Designing a nanobody against an AbrB/MazE/SpoVT family domain

The target was an AbrB/MazE/SpoVT family DNA-binding domain-containing protein from Bacillales.

Target sequence: MNNEMIKSKIIKVSAQRHLVIPKEFYDMLNIGEEVTIELHEGHLVIKPVVKVDEAFAENLLEELVAAGLSGEELLAKFKEVKQMVLNGERPSF

Starting nanobody, numbered sequentially rather than by an antibody scheme: QVKLQESGGGLVQPGGSLRLSCASSVPLSAFMAMGWYRQAPGKQRELVAGINFLDATKYADSVKGRFTISRDDAKNTVFLQMNSLTTEDTAVYYCNARSWYRGGNSEYWGQGTQVTVSS

Here is the predicted structure of the unmutated complex.
């Protein structure tokens, strides 16, 4: 939801610059072991780190074929979904 | 931390029905695919039914026509409706989810729920 904030919380930042990502936000974003922190004017943006590997590619292909995609449609959807995932987005149903 | 919690298992007579639920601690959009596996004593774990982000479903041959996988995105839950049960369906049923990304462990498993079909 890029046009509206979903939720917000005030959190503490320690003298050593530690902060705790709220459990609810952590779970909603399915954050793994790492995040990126992007510096923008006036704020920070924290995003999950997404790595696409061989298993991801094989699994995605299998699922697209299971949905009945083939040929050019399969290739286009594979590229679309892969790029979405690399950008930290989640394909919707 | 992603958690999957199964429920709905139990004891049922042959010919009966059960509905299994798998509640996810995160929205189902976090997953490329989800499904149900089962393991009977002394046997290998086998896929029972799967559903993916495009709503494509798949079923083991032994359960086609009797089992139906479905999901409710508002409740973060996937279901397995099991009809016309036989003793050969007795097993521990596990919920599985495969994440959109990434290296390391991209699969999540529930703790399992026992289904027992006997007279």
């Amino acid at each position: 939801m890029n046009n509206e904030m979903i939720k917000s919380k005030i959190i503490k930042v320690s003298a050593q610059r530690h902060l705790v990502i709220p459990k609810e936000f952590y779970d909603m974003l399915n954050i793994g072991e790492e995040v990126t922190i992007e510096l923008h004017e006036g704020h920070l943006v924290i995003k999950p780190v997404v790595k696409v590997d061989e298993a991801f590619a094989e699994n995605l292909l299998e699922e697209l074929v299971a949905a009945g995609l083939s040929g050019e449609e399969l290739l286009a959807k594979f590229k679309e979904v892969k790029q979405m995932v690399l950008n930290g987005e989640r394909p919707s149903f | 931390q992603v958690k999957l919690q199964e429920s709905g298992g139990g004891l049922v007579q042959p010919g009966g029905s059960l509905r299994l639920s798998c509640a996810s601690s995160v929205p189902l959009s976090a997953f490329m695919a989800m499904g149900w596996y089962r393991q009977a004593p002394g046997k290998q774990r086998e896929l029972v039914a799967g559903i993916n982000f495009l709503d494509a479903t798949k079923y083991a041959d032994s359960v086609k026509g009797r089992f139906t996988i479905s999901r409710d995105d508002a409740k973060n839950t996937v279901f397995l409706q099991m009809n016309s049960l036989t003793t050969e369906d007795t097993a521990v049923y596990y919920c599985n989810a495969r994440s959109w990304y990434r290296g390391g462990n991209s699969e999540y498993w529930g703790q399992g729920t026992q289904v027992t079909v006997s007279s």

All structures and binding outcomes here were computed, and none was measured.

Here is what V26A with R102L did to this binder: it left predicted affinity about the same. In CDR1, the smaller alanine only grazed target D27, against which valine had rested. In CDR3, leucine traded arginine's contact with target K51 for one with the hydrophobic target F56. The starting design remained the running best.

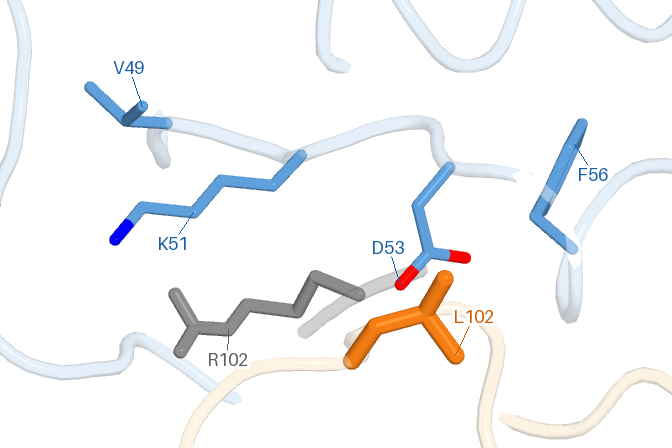
R102L near target K51, D53 and F56, with the old side chain gray, the new one orange and target residues blue. Each close-up shows one of several predicted models, with close polar atoms joined by dashes; the discussion ignores those that don't recur across predictions.

The A30R and N52T variant lost predicted affinity and was dropped. Binder N52, in CDR2, had hydrogen-bonded to both the side chain and backbone of target E63, while binder A30 lay close to target R90. The shorter threonine may have missed those bonds, or arginine may have been repelled by R90, but the variant could not be placed reliably on the target.

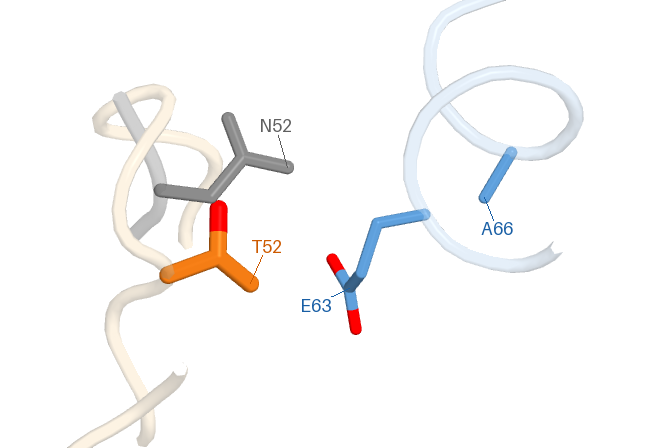
N52T beside target E63 and A66.

With W100S and Y101T included, the binder was predicted to track the running best closely. Serine kept tryptophan's contact with target P91 but lost V81 and V85. Threonine left target V50 and hydrogen-bonded to target R90 and the backbone of N30. New polar contacts perhaps offset the lost hydrophobic ones, and neither change was kept.

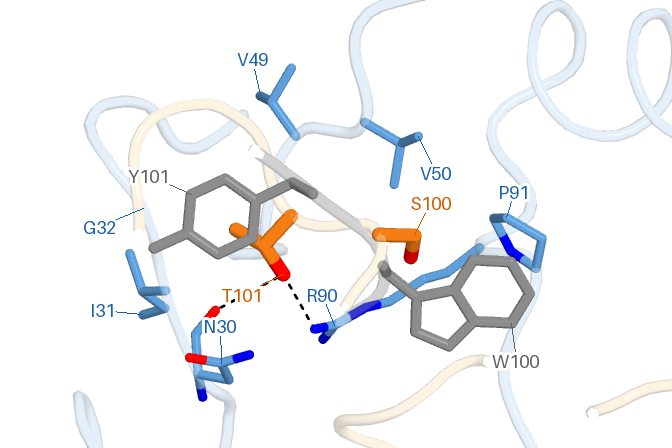
W100S and Y101T near target N30, V50, R90 and P91, with the old binder laid onto the new pose.

Pairing N52T with L54S lowered predicted affinity sharply. Besides replacing the asparagine that held target E63, it put a small polar group where leucine had covered target A67. Again no dependable pose emerged. Both variants carrying N52T had fallen behind, which cast suspicion on that change without isolating it.

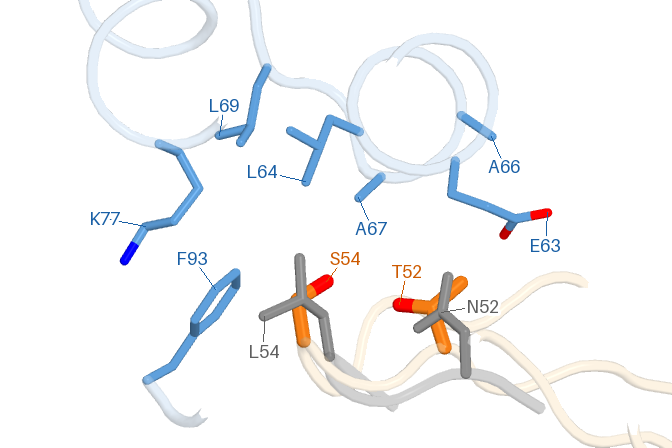
N52T and L54S near target E63, L64 and A67.

The R102N and G103R variant gained greatly in predicted affinity. Binder R102 had merely rested against target K51, a like charge. Asparagine kept that contact, added a backbone-to-backbone hydrogen bond with it, and bonded to target D53. Where glycine had made no lasting contact, binder R103 hydrogen-bonded to the backbones of target L29, N30 and V49; arginine's long side chain carries several donors suited to exposed carbonyls.

Nearby, binder Y101 bonded to the backbone of target V85 and binder S106 to target D53, although binder R98 lost its salt bridge to target E63. The enlarged network probably explained the gain, and this variant became the running best.

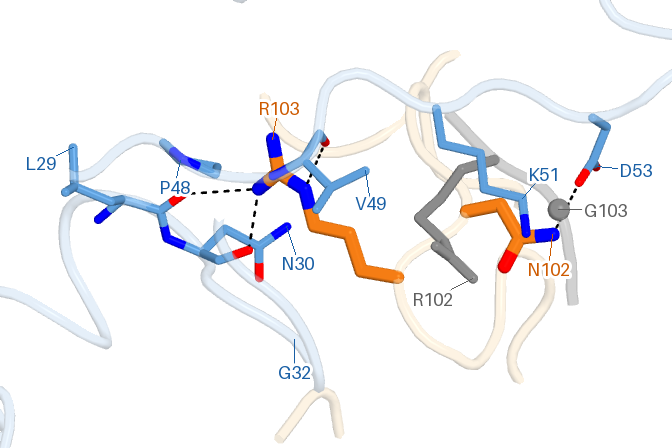
R102N and G103R among target L29, N30, V49, K51 and D53, with the old binder laid onto the new pose.

Once M32W and S106K were added, the binder was expected to fall far below the running best. The flexible methionine in CDR1 had touched target F56, N59, L60 and E63, whereas tryptophan kept only N59 and E63. Lysine lost serine's bond to target D53, despite having the complementary charge. The pose shifted, possibly because the rigid ring fitted poorly.

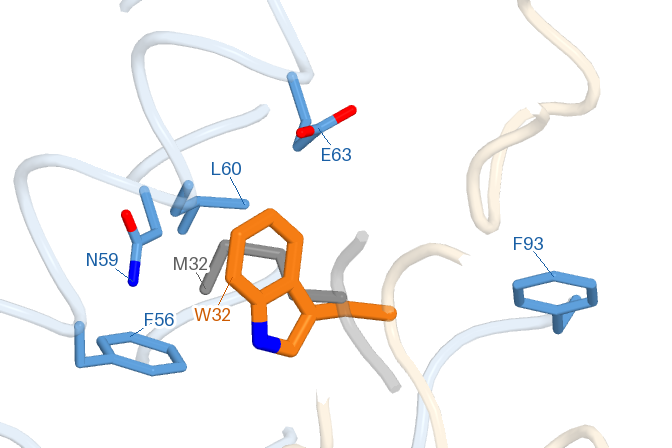
M32W against target F56, N59, L60 and E63.

Combining S29Y with S99N cut predicted affinity steeply. Tyrosine lay against target R90 without the hydrogen bond serine had made, and asparagine, at a CDR3 position with no steady partner, only brushed target N30. Binder Y101 also lost its bond to target V85, so the larger side chains may have disturbed the neighbouring contacts.

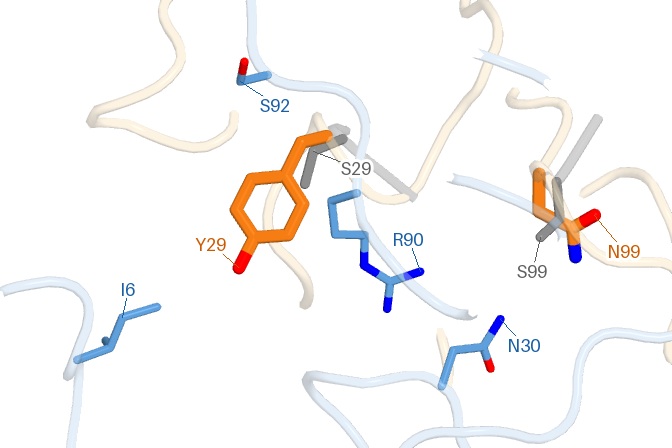
S29Y and S99N near target N30 and R90.

The P27N and F53H variant lost much of its predicted affinity. Binder F53, in CDR2, had sat among target L60, L64, V81 and P91, a hydrophobic patch likely to suit the more polar histidine poorly. Binder P27 had hardly touched the target, though proline may have stiffened CDR1. Without a trustworthy pose, both explanations remained tentative.

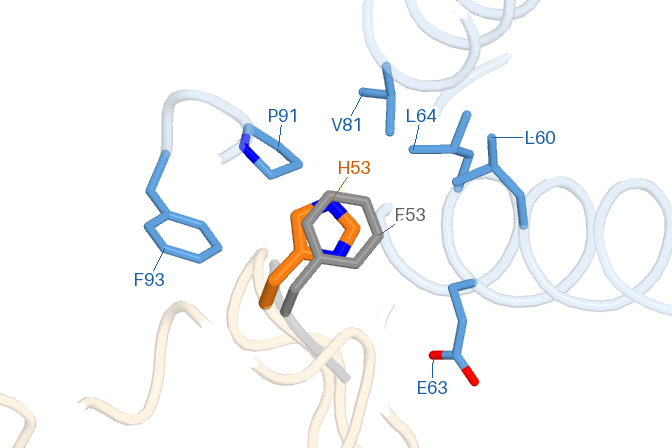
F53H among target L60, L64, V81 and P91.

Carrying N102F and R103S, the binder was predicted to underperform the running best. Phenylalanine reached target F56 but gave up the bonds to K51 and D53, and the short serine lost all of arginine's backbone partners. A hydrophobic contact apparently could not replace that polar network.

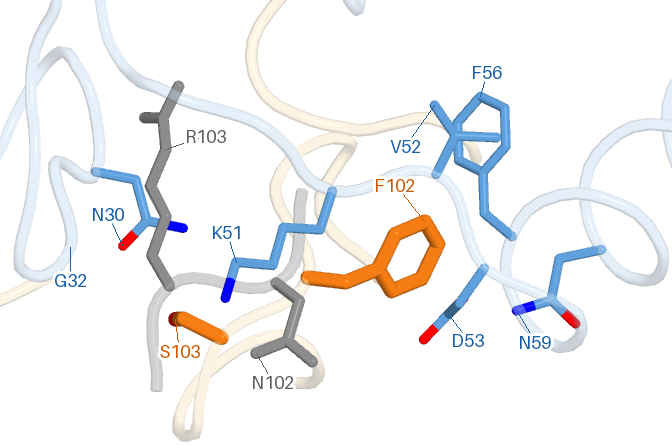
N102F and R103S near target N30, K51, D53 and F56.

Together, A56S and R98E lowered predicted affinity. Serine, in CDR2, stayed against target A67 and added a bond to the backbone of A66. Glutamate hydrogen-bonded to target N59, which arginine had touched, but brought a negative charge near target E63. That repulsion, and the loss of binder N102's bond to target D53, plausibly outweighed the additions.

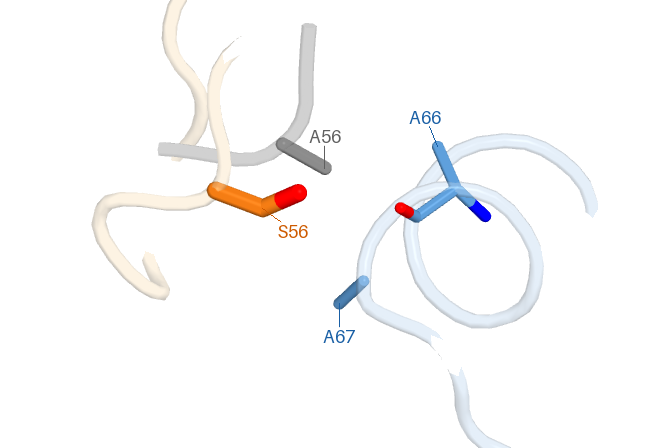
A56S beside target A66 and A67.

The V26T and Y101W variant gained predicted affinity. Valine had by then no steady contact, whereas threonine, similar in size but bearing a hydroxyl, bonded to the backbone of target D27 and touched N30. Tryptophan kept tyrosine's contacts with target V50, V85 and G88 and its bond to the V85 backbone. It lost a bond to target E89, but its broader ring spread over K51, E89 and R90. Binder Q1 also bonded to target Y26, and binder P27 settled against target M28. Either change could have driven the gain, and both passed into the new running best.

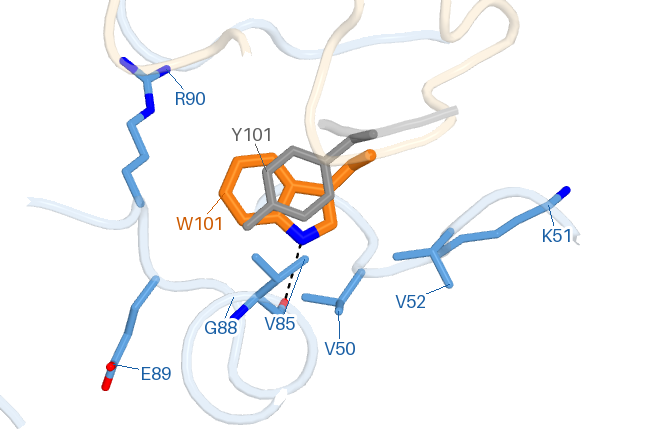
Y101W among target V50, K51, V85, G88, E89 and R90.

With S29Q and S99H, the binder was expected to trail the running best. The longer glutamine lost serine's bond to target R90, while histidine, like the serine it replaced, only skimmed target N30. Binder Q1, T26 and P27 lost contacts too, suggesting that CDR1 sat less snugly.

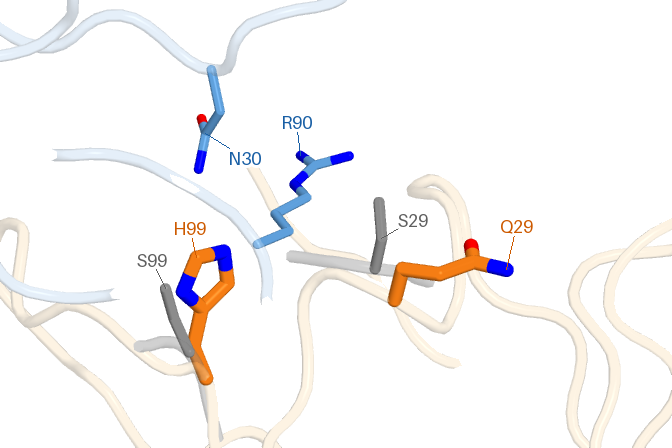
S29Q and S99H near target N30 and R90.

Introducing W100F and R103K reduced predicted affinity, although both were conservative changes. The smaller phenylalanine kept target V85 and P91 but lost V81. Lysine bonded only to target N30, whereas arginine had linked the backbones of L29, N30, E33 and V49. Positive charge alone seemed insufficient at that site.

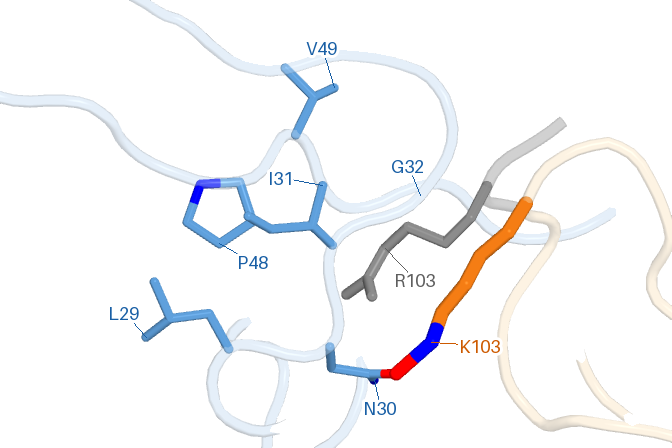
R103K near target L29, N30, G32 and V49.

The P27S and N102S variant also lost predicted affinity. Binder S27 gave up proline's contact with target M28. Binder S102 preserved the backbone bond with target K51, which needs no particular side chain, but lost the bond to D53, perhaps for lack of reach.

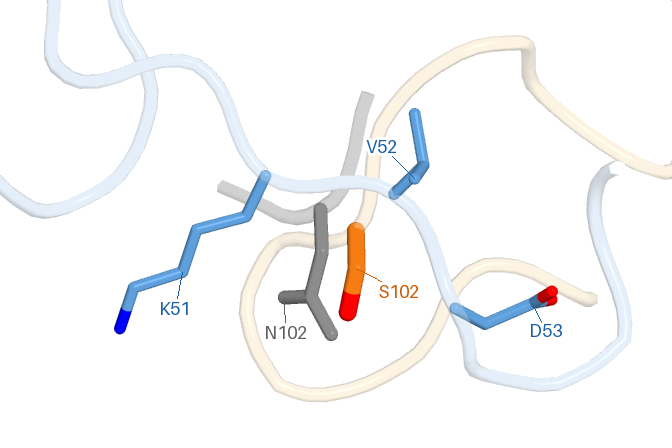
N102S beside target K51, V52 and D53.

When T26E and F53Y were included, the binder was predicted to fall short of the running best. Glutamate exchanged threonine's bond to target D27 for a salt bridge with target R90. Tyrosine kept target L64 and P91 but lost L60, V81 and F93, consistent with a hydroxyl being unwelcome in that hydrophobic patch.

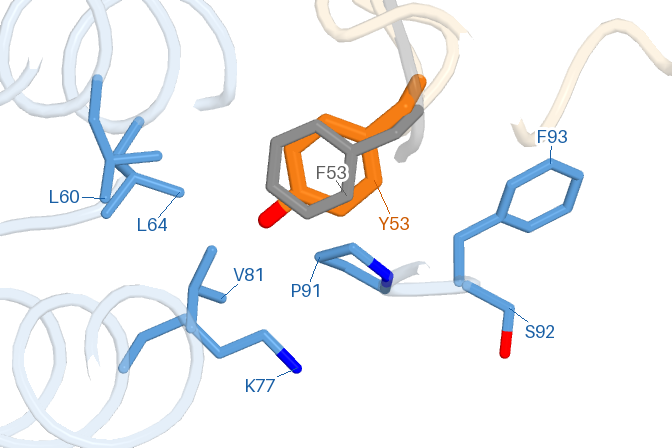
F53Y among target L60, L64, V81, P91 and F93.

T26V with N102T lowered predicted affinity. Restoring valine removed the bond to the backbone of target D27. Binder T102, like serine before it, kept the backbone bond with target K51 but missed D53. Either lost hydrogen bond could have accounted for the decline.

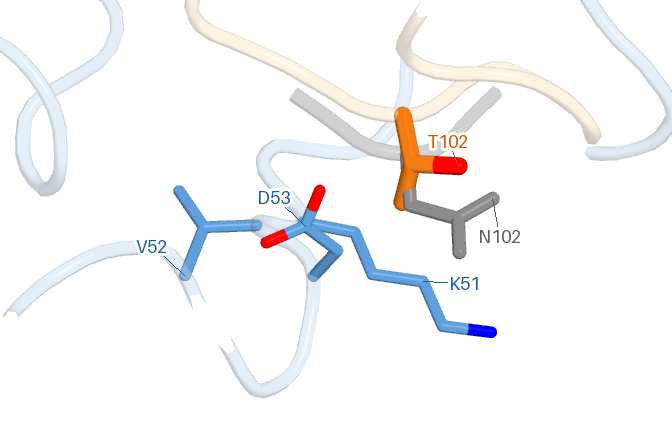
N102T beside target K51, V52 and D53.

The S99H and G104D variant came out with weaker predicted affinity. Histidine now rested against target N30, but aspartate found no steady partner where glycine had grazed target E33. A nearby like charge or reduced loop flexibility may have mattered. Binder T26 and S29 also lost their bonds to target D27 and R90, for reasons the local contacts did not reveal.

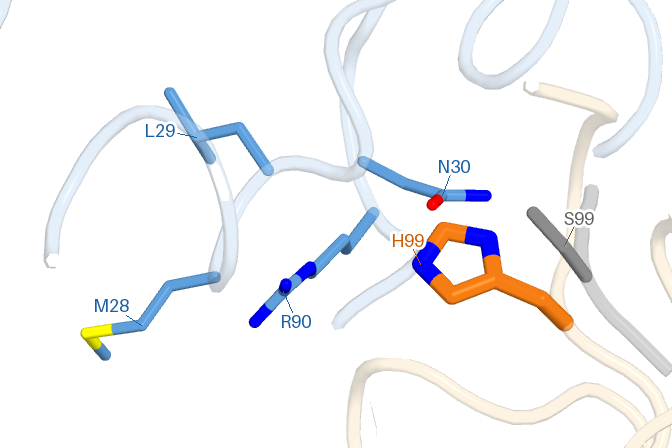
S99H near target M28, L29, N30 and R90.

The best design overall carried V26T, Y101W, R102N and G103R. Its predicted affinity was far above that of the start, and its interface was modelled with confidence.

Final sequence: QVKLQESGGGLVQPGGSLRLSCASSTPLSAFMAMGWYRQAPGKQRELVAGINFLDATKYADSVKGRFTISRDDAKNTVFLQMNSLTTEDTAVYYCNARSWWNRGNSEYWGQGTQVTVSS

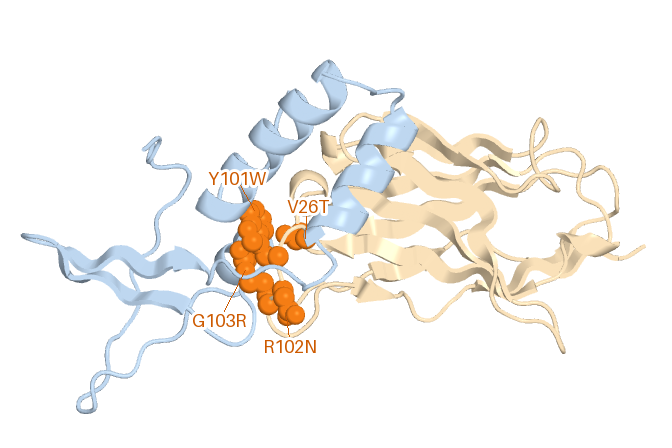
The final complex, with the target pale blue, the binder pale orange and side chains that differ from the start as orange spheres.

Because changes came in pairs, the preferences at single positions remained inferences. The predictions favored hydrophobic side chains over the target's helical surface: binder F53 against target L60, L64 and V81, flexible binder M32 against target F56 and L60, and binder L54 against target A67. Large rings at binder W100 and W101 covered the region around target V85, although an early variant tolerated losing the aromatics at both positions.

Elsewhere, the predictions favored hydrogen-bonding groups of suitable reach: binder N52 for target E63, binder N102 and S106 for target D53, and binder R103 for the backbones of target L29, N30 and V49. Small hydroxyl-bearing residues suited binder positions 26 and 29, facing target D27 and R90. The predictions disfavored variants with polar rings at binder position 53, more bulk at 29, 32 or 99, shorter side chains at 52 or 103, or acidic residues near target E63 or E33.